# Side-chain replacements in a nanobody designed against ImmR

The target was ImmR, a helix-turn-helix transcriptional regulator from Bacteroidota; the sequence used may represent one domain. Its site comprised the N-terminal tail and helix, an internal loop with adjoining helical surfaces, and the C-terminal end. All structures and changes in binding were computed, with none measured experimentally.

Target sequence: METQALKELGRIIREKREEKGLTQIEVADKAELDRNYIGMVERGERNPSYLSLIKIAKGLNITVDQLIKP

Starting nanobody (VHH): QVQLVESGGGSVQAGGSLRLSCAASGSIYIILAMGWFRQAPGKEREGVAALLLVSGRTYYADSVKGRFTVSLDNAKNTVYLQMNSLKPEDTALYYCAALTLSPDRDSTDTEYNYWGQGTQVTVSA

The predicted pose of the binder on its target:
Amino acid sequence: METQALKELGRIIREKREEKGLTQIEVADKAELDRNYIGMVERGERNPSYLSLIKIAKGLNITVDQLIKP
Amino acid sequence: QVQLVESGGGSVQAGGSLRLSCAASGSIYIILAMGWFRQAPGKEREGVAALLLVSGRTYYADSVKGRFTVSLDNAKNTVYLQMNSLKPEDTALYYCAALTLSPDRDSTDTEYNYWGQGTQVTVSA
């Protein structure tokens, strides 16, 4: 029960990334985050800060609201 | 900095119903999920129900499926647990909890990180 929300957040991030045709490395580079970080977040293995999520959203060229609001 | 306040606990006879409320305040925009947990005397705390704010999906423990319903009032930032067909086995201290984005920096912690004080539910035979 505890990890389901982070897995859903990760699934949403993966969906947005794939819709844009971007690799995890490309998003990490644009977001100025570590290359493995996007993969870890997409798998629900990391709890990002709000600031890190803003960086991910910028790397995807979307708003952070598209990641965390239903 | 999220604060959670539970209410609605009490005593009821088996077969009865109660509705628990959990009002969230503070930095509520970082909440990813809200859940209900319970702990009976001498037992470990267990998950009862969860609502994933990021997707709207709900989850229930097998022991409460079909009897309990979790819902959200966005306008009041309040999550409810409607408990129907209560059994003596449902007697426990019920906690509301929130899983948030990490408050300060990235984290490997995947557990619920904000907790309310708990509200007692007692179901008599």
């Amino acid at each position: 029960m505890e990890t389901q929300a982070l897995k859903e957040l990760g699934r949403i991030i993966r969906e947005k990334r794939e819709e844009k045709g971007l690799t995890q490395i490309e998003v990490a580079d644009k977001a100025e985050l570590d290359r493995n970080y996007i993969g870890m977040v997409e798998r629900g293995e990391r709890n990002p800060s709000y600031l890190s999520l803003i960086k991910i959203a910028k790397g995807l060229n979307i708003t952070v609201d598209q990641l965390i609001k239903p | 900095q999220v604060q959670l306040v539970e209410s609605g606990g009490g005593s009821v006879q088996a077969g009865g119903s109660l509705r628990l409320s959990c009002a969230a305040s503070g930095s509520i925009y970082i909440i990813l999920a809200m859940g209900w947990f319970r702990q009976a005397p001498g037992k470990e705390r267990e998950g009862v129900a969860a609502l994933l704010l990021v997707s709207g999906r709900t989850y229930y423990a097998d022991s409460v499926k079909g009897r309990f319903t979790v819902s959200l009032d966005n306008a009041k930032n309040t999550v409810y647990l409607q408990m129907n067909s209560l059994k003596p086995e449902d007697t426990a201290l019920y906690y509301c909890a929130a899983l948030t984005l990490s408050p300060d920096r990235d984290s490997t912690d995947t557990e619920y990180n904000y907790w309310g004080q708990g509200t007692q539910v007692t179901v008599s035979a």

Residues are numbered sequentially along each chain, without an antibody numbering scheme. Initially, the binder's CDR2 lay against target Q4, A5 and E8, while CDR3 followed the loop around target N47. Every replacement was made in the binder, and each variant was compared with the template, meaning the best design up to that point.

## L101G, D106A and Y112I

In silico, the affinity of the L101G/D106A/Y112I variant fell far below that of the template. Binder L101 had packed against target P48, Y50 and L53, D106 had hydrogen-bonded to target Y37, S49 and S52, and Y112 had rested on target E2. The variant could not be placed reliably on the target. Losing hydrophobic bulk and a polar anchor together was a plausible cause, though their shares were unresolved. The starting design remained the template.

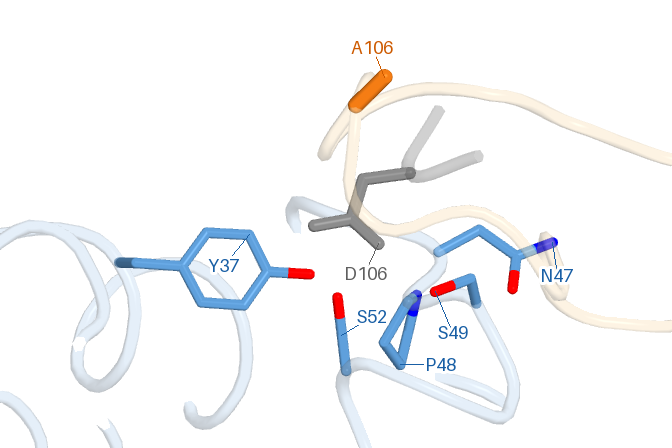
D106A, overlaid on the template's pose near target Y37, S49 and S52, with the old side chain gray, the new one orange and target residues blue. These views use one predicted model apiece and draw its polar contacts as dashes; the discussion ignores those that don't recur across predictions.

## D104N

D104N left predicted binding essentially flat. In CDR3, both aspartate and asparagine only grazed target S49, so the charge apparently mattered little at this peripheral position. The replacement was not adopted.

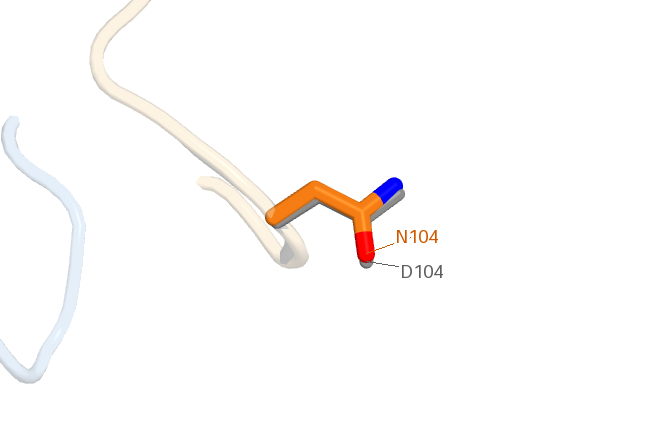
D104N, with no target residue close enough to be drawn.

## L99F

The binder with L99F was predicted to be a stronger hit than the template. This CDR3 leucine had only brushed target E2, A5, L6 and N47, whereas phenylalanine packed against T3, A5 and L6. The larger ring probably filled space beside the nonpolar start of the helix. Binder Y112 also gained contact with target T3, while binder A50 and T110 lost their packing. This variant became the template.

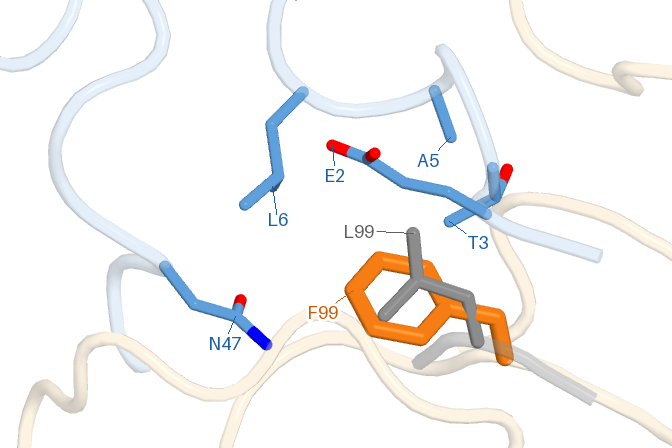
L99F beside target T3, A5 and L6.

## L52F

Modelling of L52F suggested poorer binding. In CDR2, leucine had packed against target Q4, A5 and E8, but phenylalanine kept only Q4 and A5. Binder F99 and Y112 lost contact with target T3, while A50 and Y112 picked up target M1. The rigid ring may have fitted the helix less well and disturbed neighbouring packing. Leucine was retained.

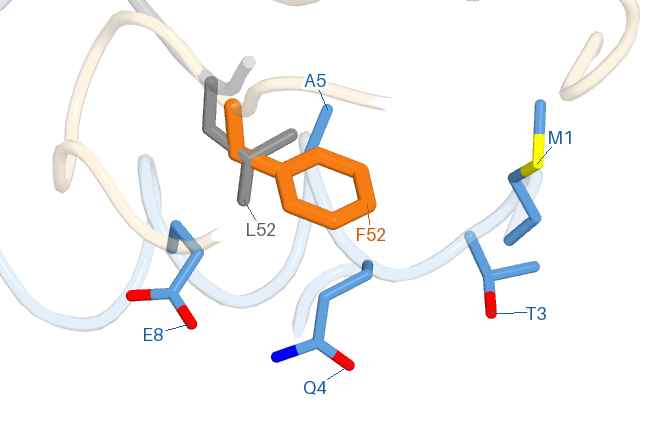
L52F beside target Q4, A5 and E8.

## S55Q

Relative to the template, S55Q made the nanobody a poorer predicted binder. The CDR2 serine had lain at the fringe of target E8, R11 and P70, and glutamine packed against E8. That added contact did not explain the decline, although confining a long, flexible polar side chain may have carried a cost. Serine was kept.

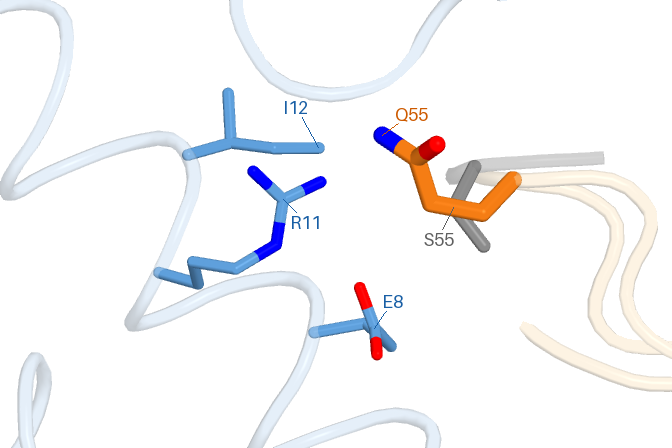
S55Q near target E8, R11 and I12.

## V54Y

For the V54Y variant, computed affinity declined sharply. Valine in CDR2 had packed against target E8, whereas tyrosine reached the hydrophobic patch of target L9, I12 and I68. Meanwhile, binder F99 and Y112 lost target T3, and contacts shifted toward target M1 and E2. Accommodating the ring may have displaced the binder enough to outweigh the new packing. The template was unchanged.

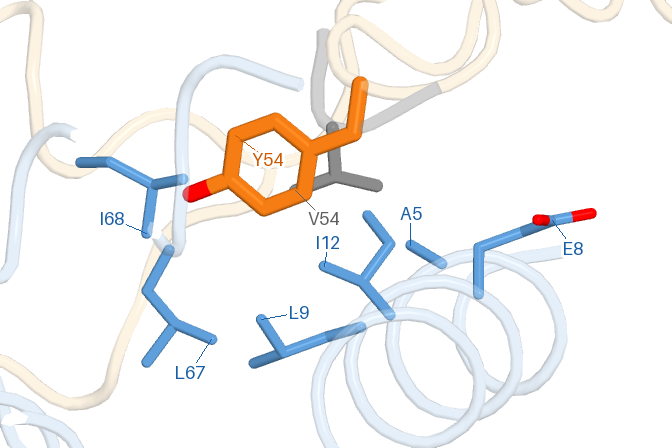
V54Y near target E8, L9, I12 and I68.

## T110Y

The simulated affinity of the T110Y variant dropped below the template's. In CDR3, threonine had scarcely reached target T3 and L6; tyrosine packed against both and hydrogen-bonded to the backbone of target G44 and E45. However, binder F99 lost target T3, and binder D106 lost a hydrogen bond to target S49. The new contacts seemed to come at the expense of established ones, and T110Y was discarded.

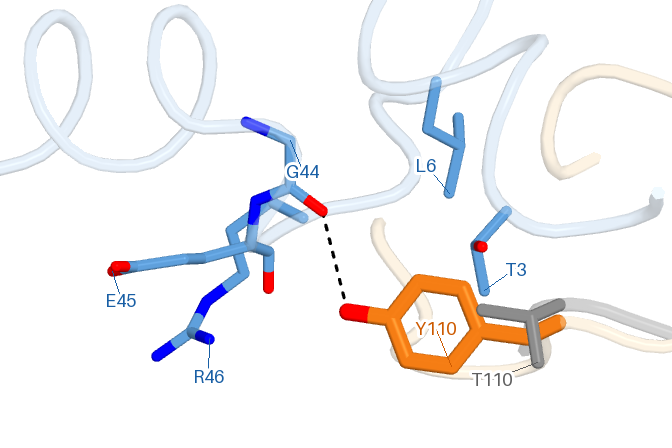
T110Y among target T3, L6, G44 and E45.

## Y29Q, L53P and S107Y

With Y29Q, L53P and S107Y, predicted binding was far down. Binder Q29 in CDR1 still packed against target Y50, but P53 in CDR2 gave up the leucine's faint contact with the target's C-terminus. Binder Y107 lay against target R46, without the backbone hydrogen bond that serine had made to N47. Binder S55 gained a hydrogen bond to target E8, but R57 lost its salt bridge there and L52 lost target Q4. Proline may have distorted CDR2, although no replacement could be singled out. None was kept.

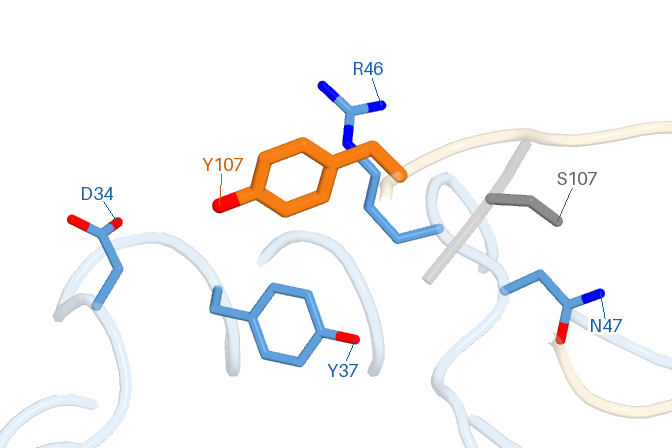
S107Y near target Y37, R46 and N47.

## L53I and S55Y

The binder carrying L53I and S55Y was a weaker hit in the model. Binder position 53 stayed marginal, with isoleucine skimming only target P70. Tyrosine at 55 packed against target E8 and I12, where serine had made little contact. As with glutamine, greater reach brought no advantage, and the contacts offered no clear cause. The pair was set aside.

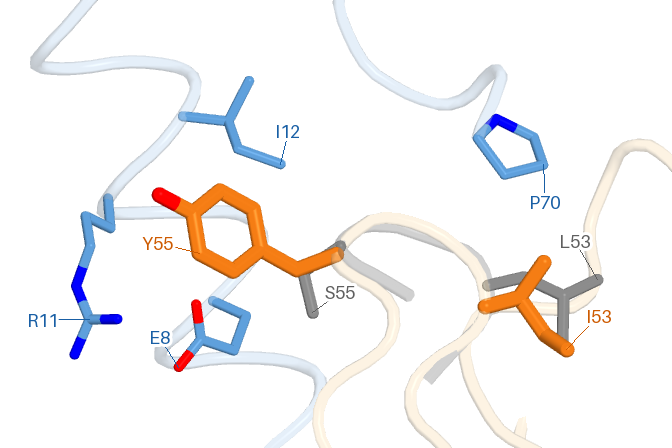
S55Y and L53I near target E8, R11, I12 and P70.

## V54E, R57Y and F99L

Calculations on V54E, R57Y and F99L pointed to much poorer binding. No dependable pose emerged. The replacements put an acid where binder V54 had packed against target E8, removed the charge that binder R57 paired with E8, and withdrew the ring from target T3, A5 and L6. Charge repulsion and lost packing could both have contributed. The template stood.

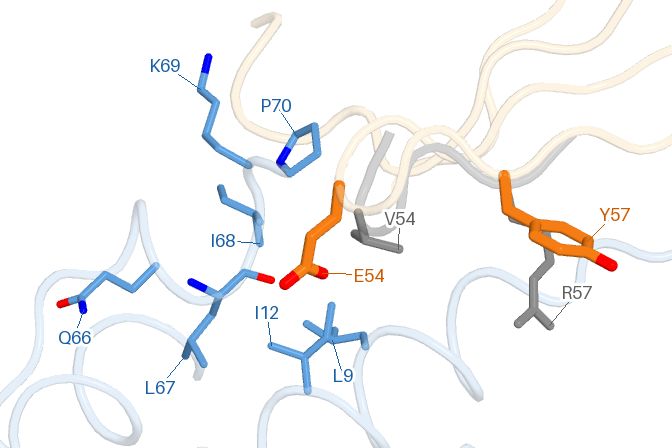
V54E and R57Y, overlaid on the template's pose near target L9, I12 and I68.

## S55Y

Compared with the template, S55Y alone gave a poorer modelled binder. In place of serine's glancing contacts, tyrosine packed against target R11 and I12 and hydrogen-bonded to E15. These favorable-looking interactions left the decline unexplained, but it evidently did not require L53I. Together with S55Q, the result suggested a preference for a small side chain here, and serine stayed.

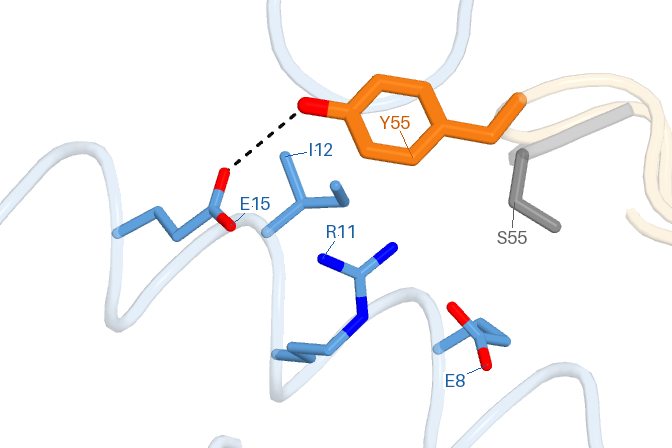
S55Y beside target R11, I12 and E15.

## L32I and T110K

For the L32I/T110K variant, predicted affinity improved. In CDR1, isoleucine packed against target A5 and I68, which leucine had only approached. Lysine at 110 lay against target E2, a plausible setting for a positive charge, though no salt bridge was seen. CDR3 hydrogen bonding also rearranged: binder P103 and D109 engaged target L51 and N47, respectively, while T100 and S102 lost bonds to N47 and S102 lost another to P48. The two contributions could not be separated, and both replacements entered the template.

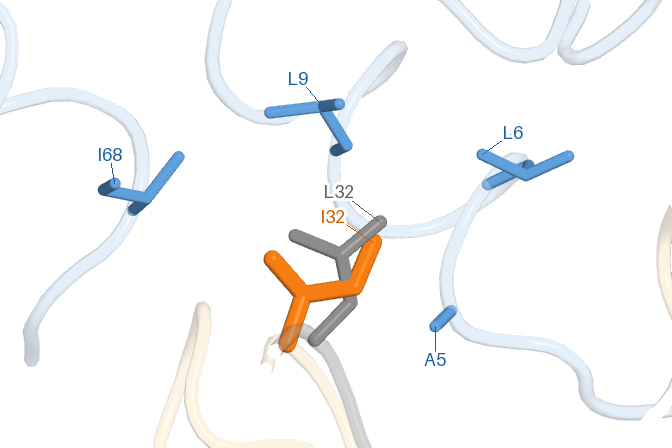
L32I beside target A5, L6, L9 and I68.

## I32K and D109I

In silico, the I32K/D109I variant's affinity fell steeply. Binder I32 had packed against target A5 and I68, and D109 had made a backbone hydrogen bond with target N47. The variant had no well-defined pose. A charge on a nonpolar patch and a hydrophobic residue beside a polar loop were both possible liabilities. Neither was carried forward.

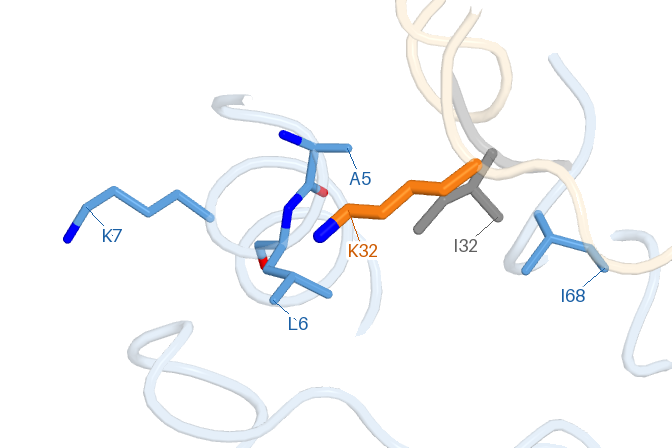
I32K, overlaid on the template's pose near target A5, L6 and I68.

## G56S, L101I and D109N

With G56S, L101I and D109N, computed binding went up. Serine at 56, like glycine, only brushed target P70, and asparagine at 109 preserved the backbone hydrogen bond with target N47. At binder position 101, packing moved from target L53 to P48 and Y50, whose rings may have suited isoleucine's shape. Binder T100 regained its bond with target N47, while I32 lost target I68. No single replacement could be credited, and all three joined the template.

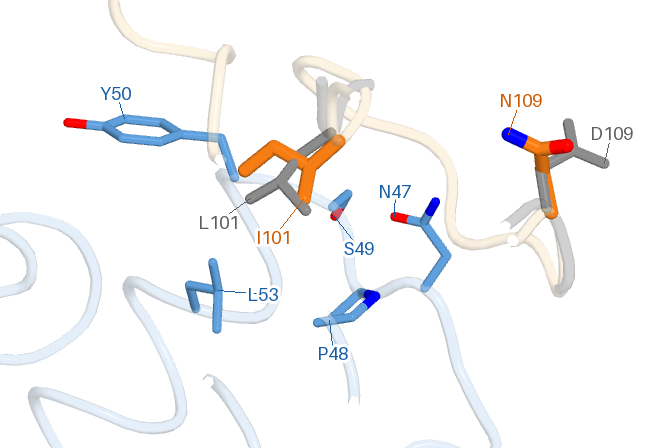
L101I and D109N near target N47, P48, Y50 and L53.

## Y29N

The binder with Y29N was predicted to be a far weaker hit. Tyrosine had packed against target Y50, whereas asparagine made only fleeting contact with Y50, I68 and K69. CDR3 shifted too: binder I101 traded target P48 for L53, P103 lost its backbone bond to target L51, and S102 regained bonds to target N47 and P48. The aromatic contact probably helped seat this side of the interface. Tyrosine was retained.

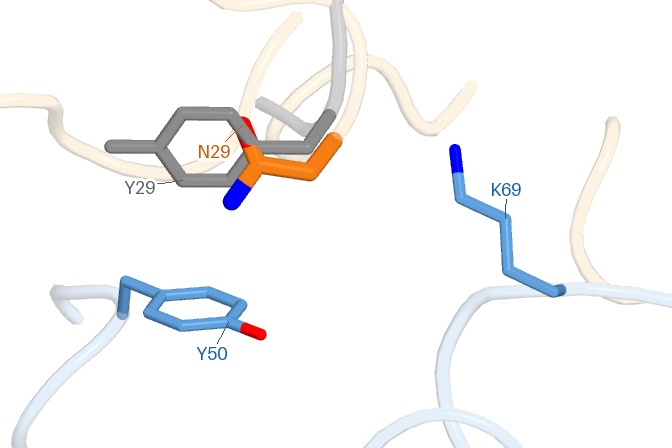
Y29N near target Y50 and K69.

## T108S and E111R

Modelling of T108S with E111R suggested about the same binding. Both CDR3 positions were marginal: serine lost threonine's light contact with target E45 to N47, and arginine skimmed target E2 where glutamate had skimmed M1. A hydrogen bond with target N47 passed from binder T100 to S107, and binder R57 came near the like-charged target R11. The template was kept.

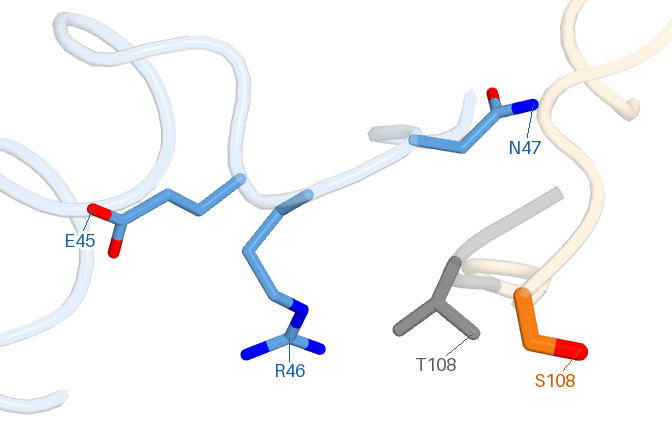
T108S near target E45, R46 and N47.

## R105A, N109Q and Y112V

Relative to the template, R105A, N109Q and Y112V produced a much poorer predicted binder. Position 105 remained at the edge of target S49, but Q109 lost the backbone bond with target N47, and V112 lost tyrosine's packing on target T3. Binder F99 came off target A5 and L6, and P103 lost its bond to target L51, although S102 gained one to P48. CDR3 appeared to have loosened, with no single cause identifiable. All three were dropped.

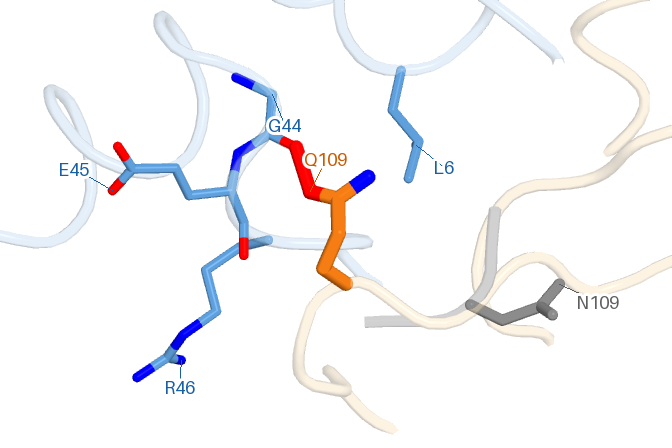
N109Q, with the template overlaid on the variant's pose, near target L6, G44, E45 and R46.

## V54I and R105Y

For the V54I/R105Y variant, predicted affinity held steady. In this template, binder V54 already packed against target E8, I12 and I68, and isoleucine added L9. Tyrosine at 105 was as peripheral to target S49 as arginine had been. Binder R57 approached target R11, possibly offsetting the extra packing. Neither replacement was adopted.

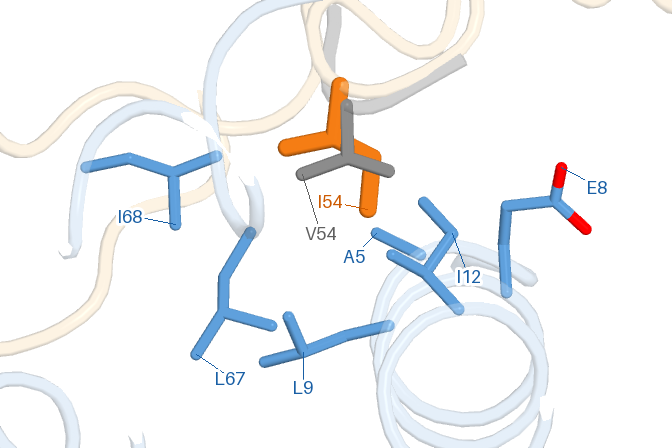
V54I among target E8, L9, I12 and I68.

## The resulting design

The best design carried L32I, G56S, L99F, L101I, D109N and T110K. It was predicted to bind far better than the starting nanobody, and its interface was modelled with confidence.

Final sequence: QVQLVESGGGSVQAGGSLRLSCAASGSIYIIIAMGWFRQAPGKEREGVAALLLVSSRTYYADSVKGRFTVSLDNAKNTVYLQMNSLKPEDTALYYCAAFTISPDRDSTNKEYNYWGQGTQVTVSA

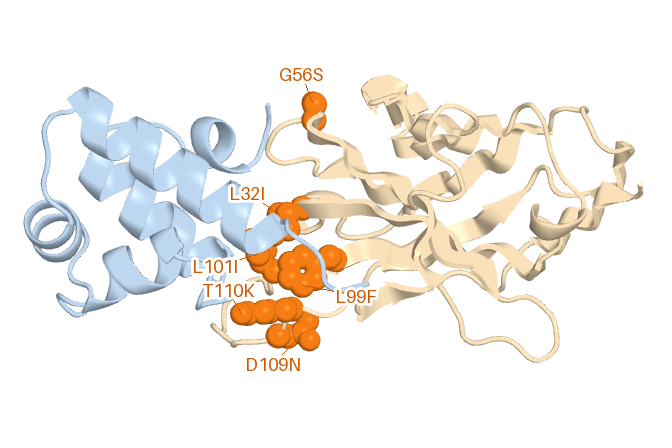
The whole final complex, with the target pale blue, the binder pale orange and side chains that differ from the start as orange spheres.

## What the target favored

The predictions favored aromatic residues at two binder positions, each supported by a single replacement: F99 against target T3, A5 and L6, and Y29 against target Y50. Along the N-terminal helix, they favored moderate aliphatic side chains, with leucine at binder 52 and valine or isoleucine at 54, beside a small serine at 55.

Other preferences rested on combined replacements and were less certain. These included binder I32 against target A5, I101 against P48 and Y50, K110 near E2, Y112 on T3, and R57 paired with E8. The modelled polar anchor was binder D106, bonded to target Y37, S49 and S52, alongside backbone hydrogen bonds from CDR3 to target N47, Y50 and L51. Asparagine or aspartate at binder 109 supported that network, while positions 104, 105, 108 and 111 appeared more tolerant.

The predictions argued against aromatic rings at binder 52, 54, 55 and 110 and, more tentatively, against charges at 32 and 54 or proline at 53. Added contacts alone were a poor guide, since several larger side chains touched more of the target yet lowered predicted binding.